Q: The target is a universal stress protein, and the binder is a nanobody. Where do they meet?

Target sequence: MARSILVAHDDSSHAQAALEYALETFPDARIVLFHAIDPFAVTADESELPPLTESWLEEQRADAAELFEEAREAVVDEDVTIETDTAVGSPPQTILGYVEDSEIDQIVLGGRGRSAGPSSEFRLGSTAELVVRRANVPVIVVR

Starting nanobody: QVQLQESGGGLVQAGGSLRLSCAASGNTYRYNVMGWYRQAPGKEREFVAAINDGGRTYYADSVKGRFTISRDNAKNTVYLQMNSLKPEDTAVYYCASELGAYWGQGTQVTVSS

Predicted starting complex, target first:
């Protein structure tokens, strides 16, 4: 039975490297490319949240679909199948919850996210750190 | 699959209180952000309140200070405590997960003057 692998994607170069690694390393696997939509993330001012309307969510989903399409177009091997999914919530919580409720055998994600600081190249991003600490399946962090 | 079931609606006089409940079952990763929306006759459905799995809350300006959203993660249940109700609060109230990706059937709240 083919392995099912969740690849977390946050629109960063590390996220695309994670996808490419998973495809190269597990060519027969079912790949789920996953993106978290977090309405409570700090995007501008910490005291200001998006309007949380249905139209805002539809826009976020359209943005995610565009990210997924760009990720697929960057993949050279057209014979691979990449499933996509989103969930609403913080990235580590949505990733961990998805794995618990789905038949995911392994997680692949980038070691640093979009907001990686100027500090040490040895630091994991907060999503990777939490997922590594909490996941009940193997986790590959792609640097 | 997500299933959401609201309860607690009804008829109440202005100034009164009601507590709505929403029981969720099915895919738990869809419950990280839960909320309430409402739709008055002839109007678009509007946001009321949301809560994430860590307990952070957000309210529409029209209900701040009067409504309180809360959750019990052990029971997968979200609550909306509605105090100081006004006739303008009359609507069908919908529980939602993921900001409206999944809806309950709605519960009627009617506030009489």
């Amino acid at each position: 039975m083919a392995r099912s692998i969740l690849v977390a994607h946050d629109d960063s170069s590390h996220a695309q490297a994670a996808l490419e690694y998973a495809l190269e390393t597990f060519p027969d696997a079912r790949i789920v490319l996953f993106h978290a939509i977090d309405p409570f993330a700090v995007t501008a001012d910490e005291s200001e949240l998006p309007p949380l309307t249905e139209s805002w969510l539809e826009e976020q989903r359209a943005d995610a679909a565009e990210l997924f399409e760009e990720a697929r177009e960057a993949v050279v091997d057209e014979d691979v199948t990449i499933e996509t999914d989103t969930a609403v919530g913080s990235p580590p919580q949505t990733i961990l919850g998805y794995v618990e409720d789905s038949e995911i055998d392994q997680i692949v994600l980038g070691g640093r996210g979009r907001s990686a600081g100027p500090s040490s190249e040895f630091r994991l991003g907060s999503t990777a750190e939490l997922v590594v600490r909490r996941a009940n399946v193997p986790v590959i962090v792609v640097r | 699959q997500v299933q959401l079931q609201e309860s607690g609606g009804g008829l109440v006089q202005a100034g009164g209180s009601l507590r709505l409940s929403c029981a969720a079952s099915g895919n738990t990763y869809r419950y990280n952000v839960m909320g309430w929306y409402r739709q008055a006759p002839g109007k678009e459905r509007e946001f009321v309140a949301a809560i994430n799995d860590g307990g952070r809350t957000y309210y529409a300006d029209s209900v701040k200070g009067r409504f309180t959203i809360s959750r019990d993660n052990a029971k997968n249940t979200v609550y909306l405590q509605m105090n100081s109700l006004k006739p303008e609060d009359t609507a069908v109230y919908y529980c939602a997960s993921e900001l409206g990706a999944y809806w309950g059937q709605g519960t009627q709240v009617t506030v009489s003057s």

A: The site combines a hydrophobic patch, including target P39, F40, L52, W56 and V88, with charged residues such as R61, D85 and D101. The structures, and whether each swap helps or harms binding, are computed predictions that no measurement has checked. Numbering is sequential along each chain, not by an antibody scheme.

Q: What do the binder swaps Y29K and L99F do in the first round?

A: In CDR1, Y29 rests against target A87, G97, Y98 and D101; in CDR3, L99 nestles against target P39, L52, W56 and L57. Predicted binding is sharply reduced, with no reliable placement of the nanobody. Losing the tyrosine ring or crowding the leucine's site could be responsible. The start remains the working design.

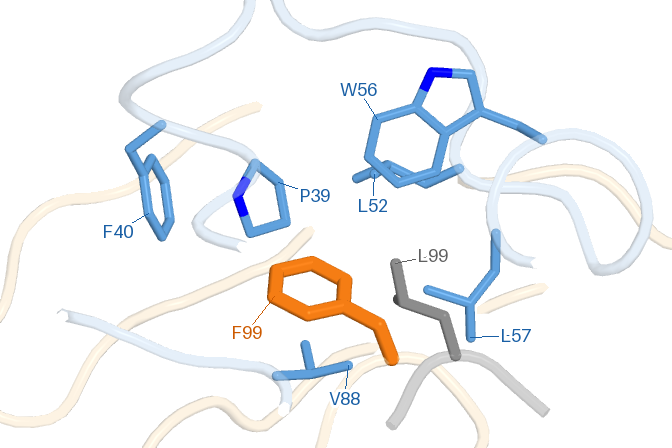
Binder L99F is shown near target P39, L52, W56 and L57, with the old side chain gray, the new one orange and target residues blue. Dashes in these pictures mark polar contacts in a single prediction; a bond that most other predictions lack is treated as absent in the text.

Q: What about Y29R with A50W?

A: Y29 has those same contacts, while A50 in CDR2 grazes target F40 and L52. The pair scores far below the start and yields no trustworthy complex. Tryptophan may be too bulky here, but its effect cannot be separated from the loss of Y29.

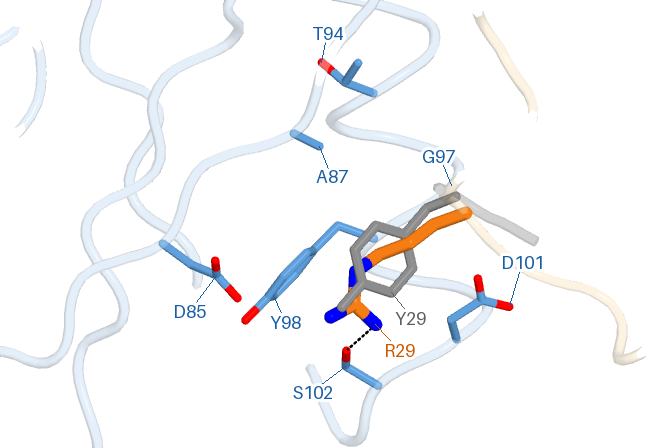
Binder Y29R is shown near target A87, G97, Y98 and D101.

Q: And A50F with L99R?

A: A50 borders the hydrophobic patch, and L99 sits within it. The predicted effect is strongly negative, leaving the binding geometry uncertain. Burying a charge is usually costly, and the added ring may not fit either.

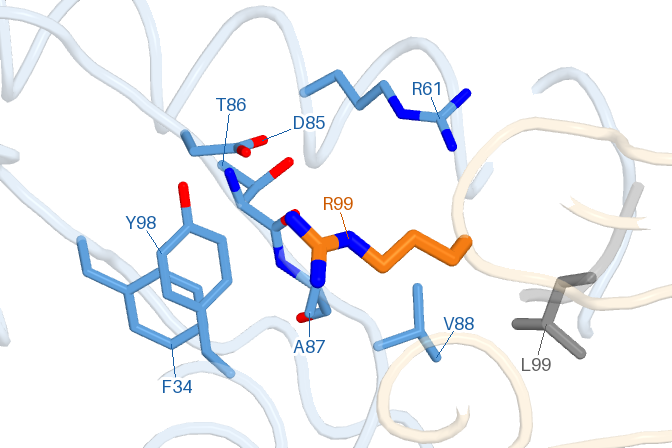
Binder L99R, overlaid on the earlier pose, is shown with target R61, D85, A87 and V88.

Q: How do T28S and A101S fare?

A: Binder T28 hydrogen-bonds to target D101, and binder A101 in CDR3 only skims target L57 and R61. Predicted binding is improved, making this the working design. S28 keeps both bonds to target D101, and S101 gains one to target R61, although binder Y29 loses its backbone bond. The added hydroxyl plausibly helps by giving arginine a partner, but neither swap is tested alone.

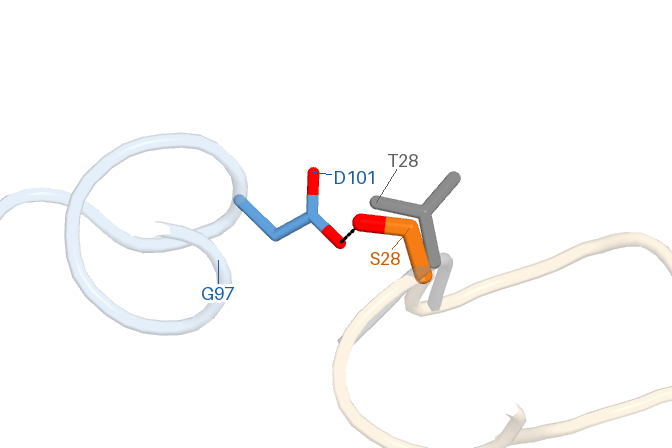
Binder T28S is shown beside target G97 and D101.

Q: What happens with Y29R and Y58V?

A: Y29 lies against target G97, Y98 and D101, while Y58 in CDR2 covers target F40, L49 and L52. This variant scores below the working design. R29 gains a salt bridge to target E100 but gives up target Y98, and V58 keeps its neighbours. Among other shifts, binder E98 loses a salt bridge to target R61. The new charge pair apparently cannot repay the losses.

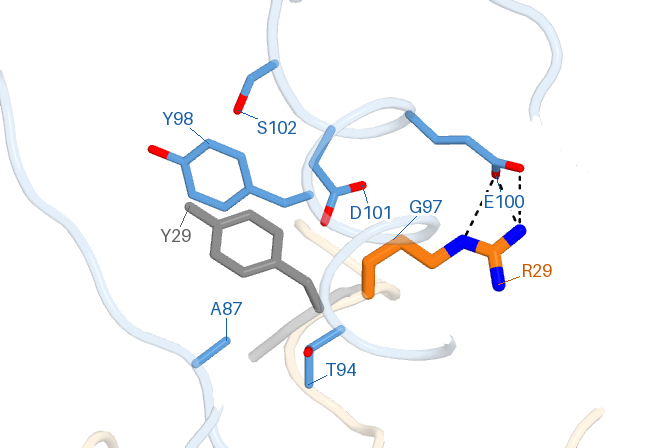
Binder Y29R is shown with target G97, Y98, E100 and D101.

Q: What of E98F with L99N?

A: Binder E98 pairs with target R61 and hydrogen-bonds to the backbone of target V88; L99 contacts target P39, L52 and W56. These swaps are expected to reduce affinity greatly, and no dependable pose emerges. They probably mismatch both sites, putting a ring among polar partners and an amide among nonpolar ones.

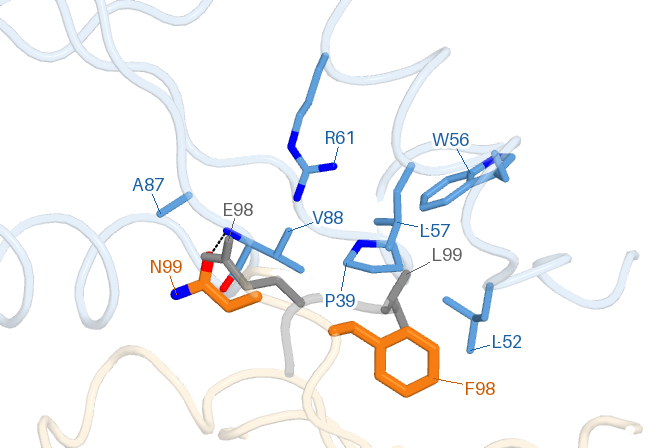
Binder E98F and L99N are shown with target P39, L52, W56, R61 and V88.

Q: And N32R alone?

A: N32 in CDR1 brushes target V88, G89, Q93 and T94. Predicted binding is essentially unchanged, so the swap is not kept. R32 leans on target Q93 while binder D53 loses that contact, perhaps an even trade.

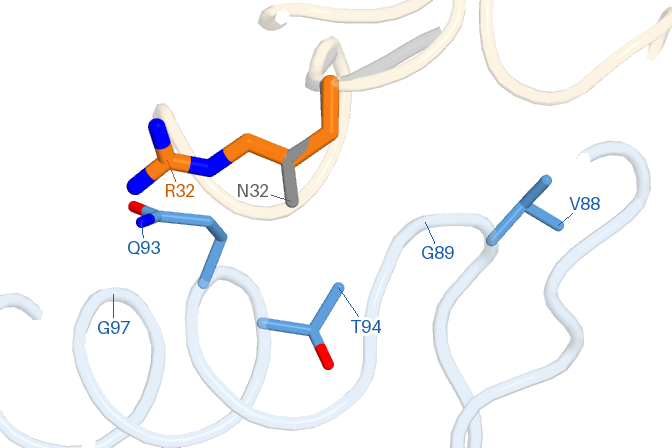
Binder N32R is shown near target V88, Q93 and T94.

Q: What does R30W do?

A: R30 in CDR1 forms a salt bridge with target D85 and a hydrogen bond to the backbone of target T86. The predicted effect is strongly negative. W30 finds no lasting contact, and binder E98 loses its bridge to target R61. Arginine's charge and reach appear important along this strand.

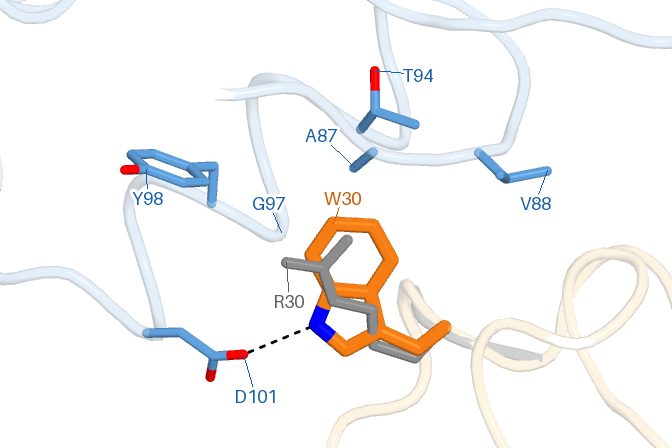
Binder R30W is shown near target A87, V88 and Y98, with the old binder overlaid on the new pose.

Q: How about V33G with D53Q?

A: V33 in CDR1 sits against target P39, F40 and V88, and D53 in CDR2 meets target Q93. The pair scores far below the working design, without a credible docked arrangement. Glycine likely removes useful hydrophobic packing, though D53Q may contribute.

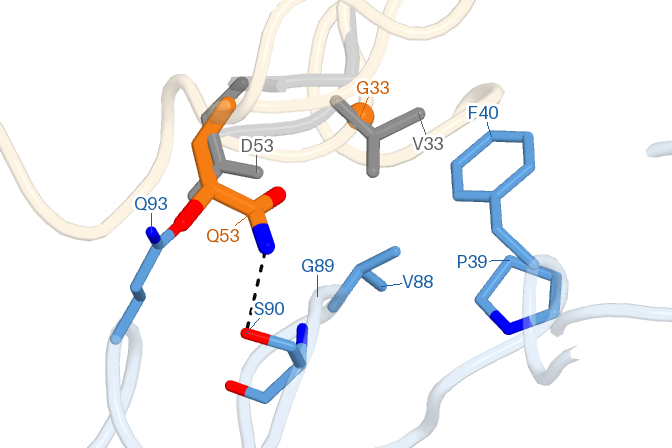
Binder V33G and D53Q are shown with target P39, F40, V88 and Q93.

Q: And L99K by itself?

A: L99 occupies the patch formed by target P39, L52 and W56. Predicted binding is greatly reduced, and the new contacts cannot be assigned reliably. This lone swap suggests that the patch tolerates a positive charge poorly.

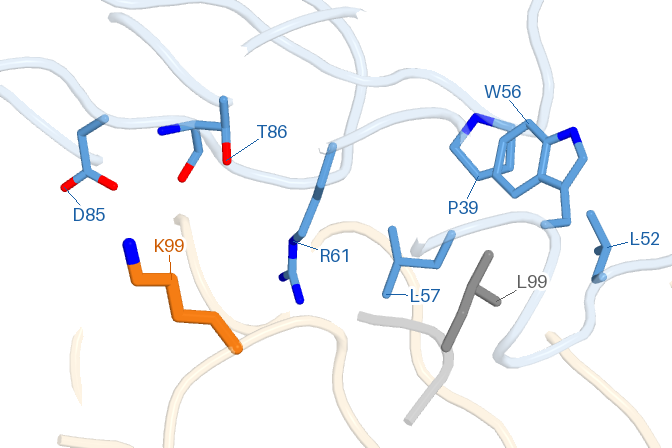
Binder L99K, overlaid on the earlier pose, is shown with target P39, L52, W56 and L57.

Q: What comes of N27S, R56L and Y58L together?

A: N27 in CDR1 grazes target D101. In CDR2, R56 lies on target F40 and bonds to its backbone, while Y58 covers target F40, L49 and L52. The trio scores about level with the working design and is set aside. Both leucines preserve the packing, S27 stays peripheral, and binder Y29 regains its backbone bond to target D101. The bond from R56 may be dispensable, or its loss offset.

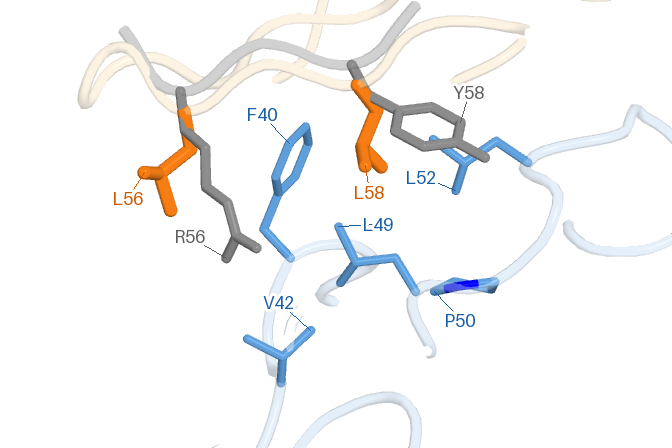
Binder Y58L and R56L are shown with target F40, V42, L49 and L52.

Q: What about N32Y?

A: N32 still makes only glancing contact around target Q93 and T94. This swap is expected to enhance affinity and joins the working design. Y32 presses against both residues and hydrogen-bonds to the backbone of target Q93. Its ring probably covers helix surface that asparagine hardly reaches.

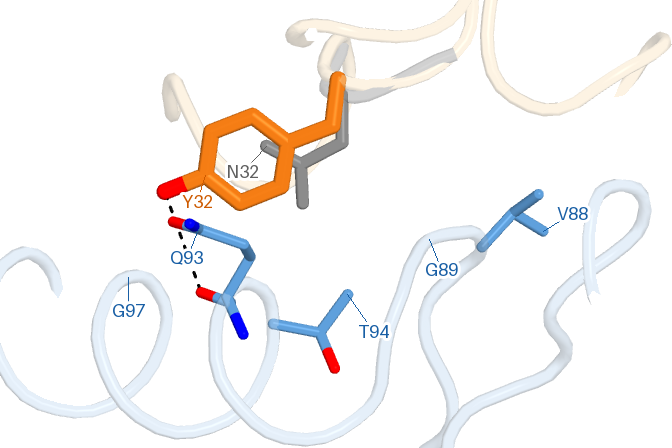
Binder N32Y is shown beside target Q93, T94 and G97.

Q: How does the round with N27L, A50M and E98F go?

A: N27 lightly touches target D101, and A50 target F40 and L52. Binder E98 contacts target A87 and V88, bonding to the latter's backbone. Predicted binding is severely reduced, with no convincing pose. Phenylalanine cannot make glutamate's hydrogen bond, and methionine may crowd the interface, but the cause is not isolated.

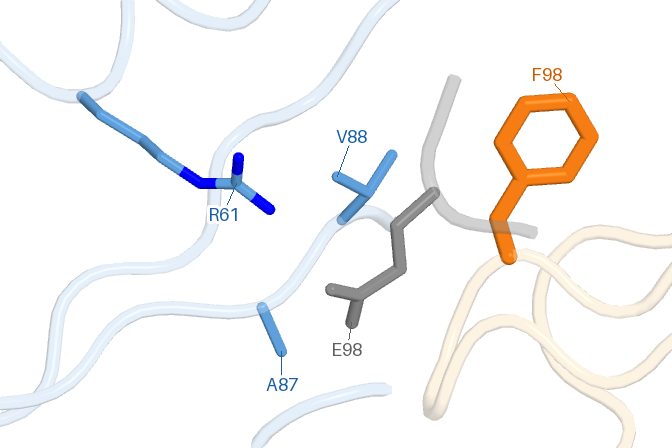
Binder E98F is shown with target R61, A87 and V88.

Q: And S28T with R30S?

A: S28 bonds to target D101, while R30 holds target D85 and T86. The result scores far below the working design, and its placement is uncertain. Threonine makes the same bonds as serine in the starting design, so losing arginine is the likelier cause.

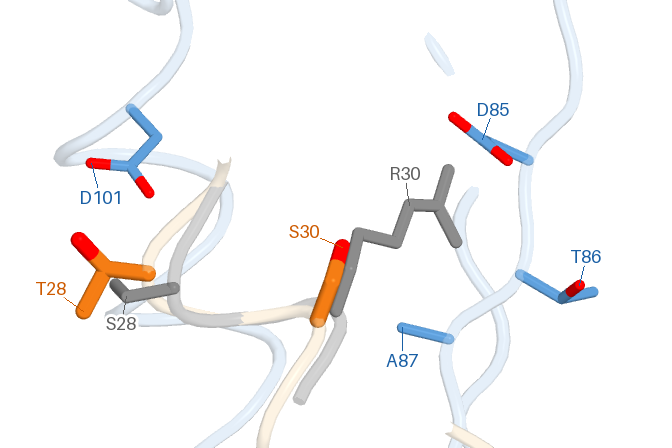
Binder R30S and S28T, overlaid on the earlier pose, are shown with target D85, T86 and D101.

Q: What do M34L, D53N and Y58G do?

A: M34 in CDR1 has no stable target contact, D53 now just grazes target Q93, and Y58 covers target F40, L49 and L52. The predicted effect is positive, and all three enter the working design. L34 still makes no steady contact, N53 and G58 touch only lightly, and binder V33 loses target P39. These contacts do not explain the gain.

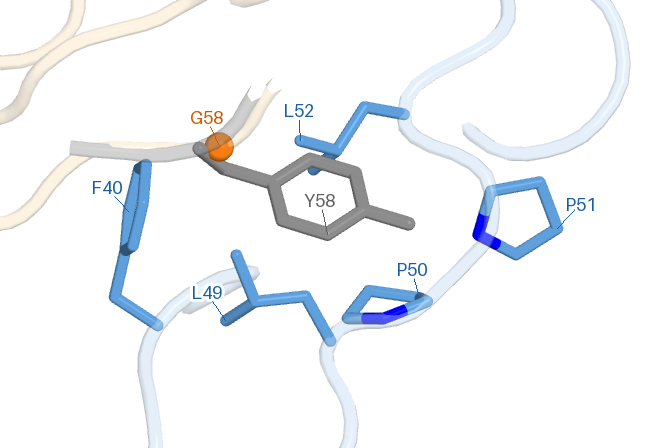
Binder Y58G is shown near target F40, L49 and L52.

Q: What about N27F?

A: N27 sits at the rim, skimming target D101. The swap is expected to reduce affinity substantially. F27 is no more engaged, and despite some new packing elsewhere, binder E98 loses its bridge to target R61 and binder L99 loses target L57. The ring may shift the interface indirectly.

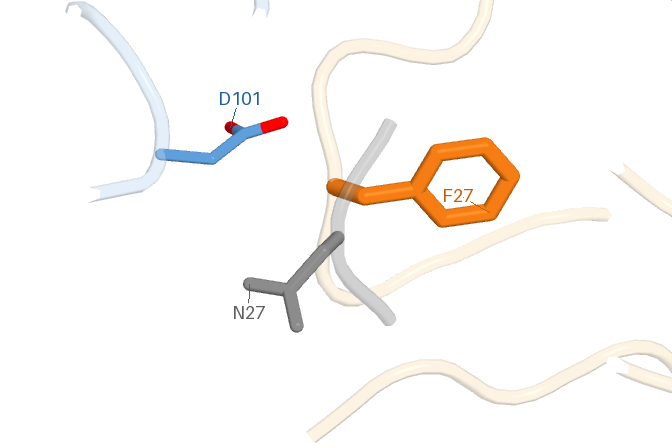
Binder N27F is shown beside target D101.

Q: And Y32H?

A: Y32 rests on target Q93 and T94 and bonds to the former's backbone. Predicted binding is about unchanged, so tyrosine stays. H32 keeps the packing without the hydrogen bond, suggesting that the ring matters more than the hydroxyl.

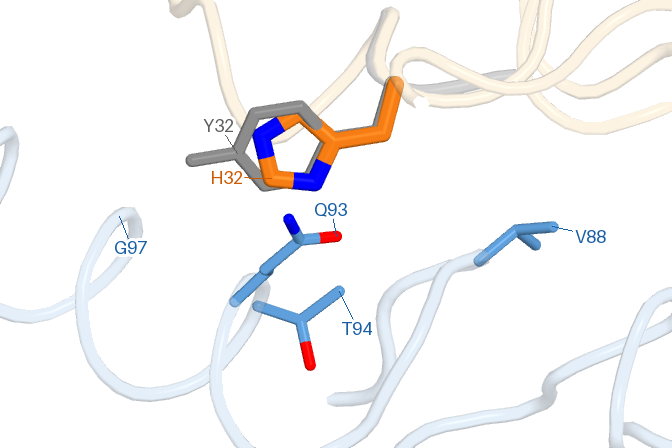
Binder Y32H is shown with target V88, Q93, T94 and G97.

Q: Which design is best overall?

A: The one carrying T28S, N32Y, M34L, D53N, Y58G and A101S scores far above the start and has a confidently predicted interface.

Final sequence: QVQLQESGGGLVQAGGSLRLSCAASGNSYRYYVLGWYRQAPGKEREFVAAINNGGRTGYADSVKGRFTISRDNAKNTVYLQMNSLKPEDTAVYYCASELGSYWGQGTQVTVSS

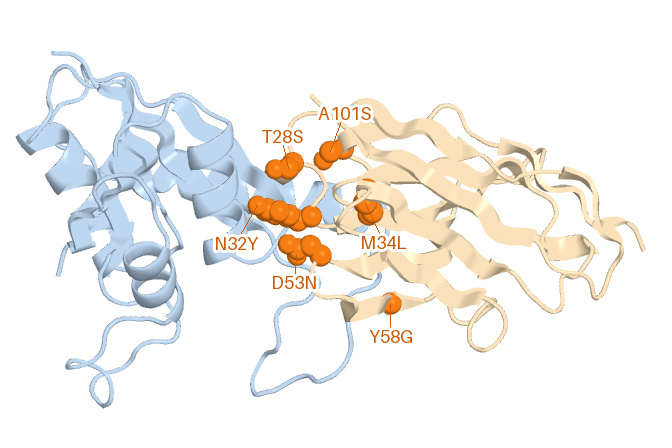
The final complex shows the target in pale blue and the binder in pale orange, with side chains changed from the start as orange spheres.

Q: What does this target want from a binder?

A: The predictions favor aliphatic side chains at binder V33 and L99 against the hydrophobic patch, and rings at binder 29 and 32 along the helix bearing target Q93 and Y98. They also favor matched polar partners: binder R30 for target D85, binder S28 for target D101, and binder E98 and S101 for target R61. Framework Y37, R45, F47 and W103 contact target L52 or E54, though no round tests them. Binder 58 seems not to need a ring.

They disfavor positive charge at binder 99, losing binder R30, and phenylalanine at binder 27. Enlarging binder A50, stripping V33 to glycine, or replacing Y29 or E98 also looks risky, although that evidence comes only from combined swaps.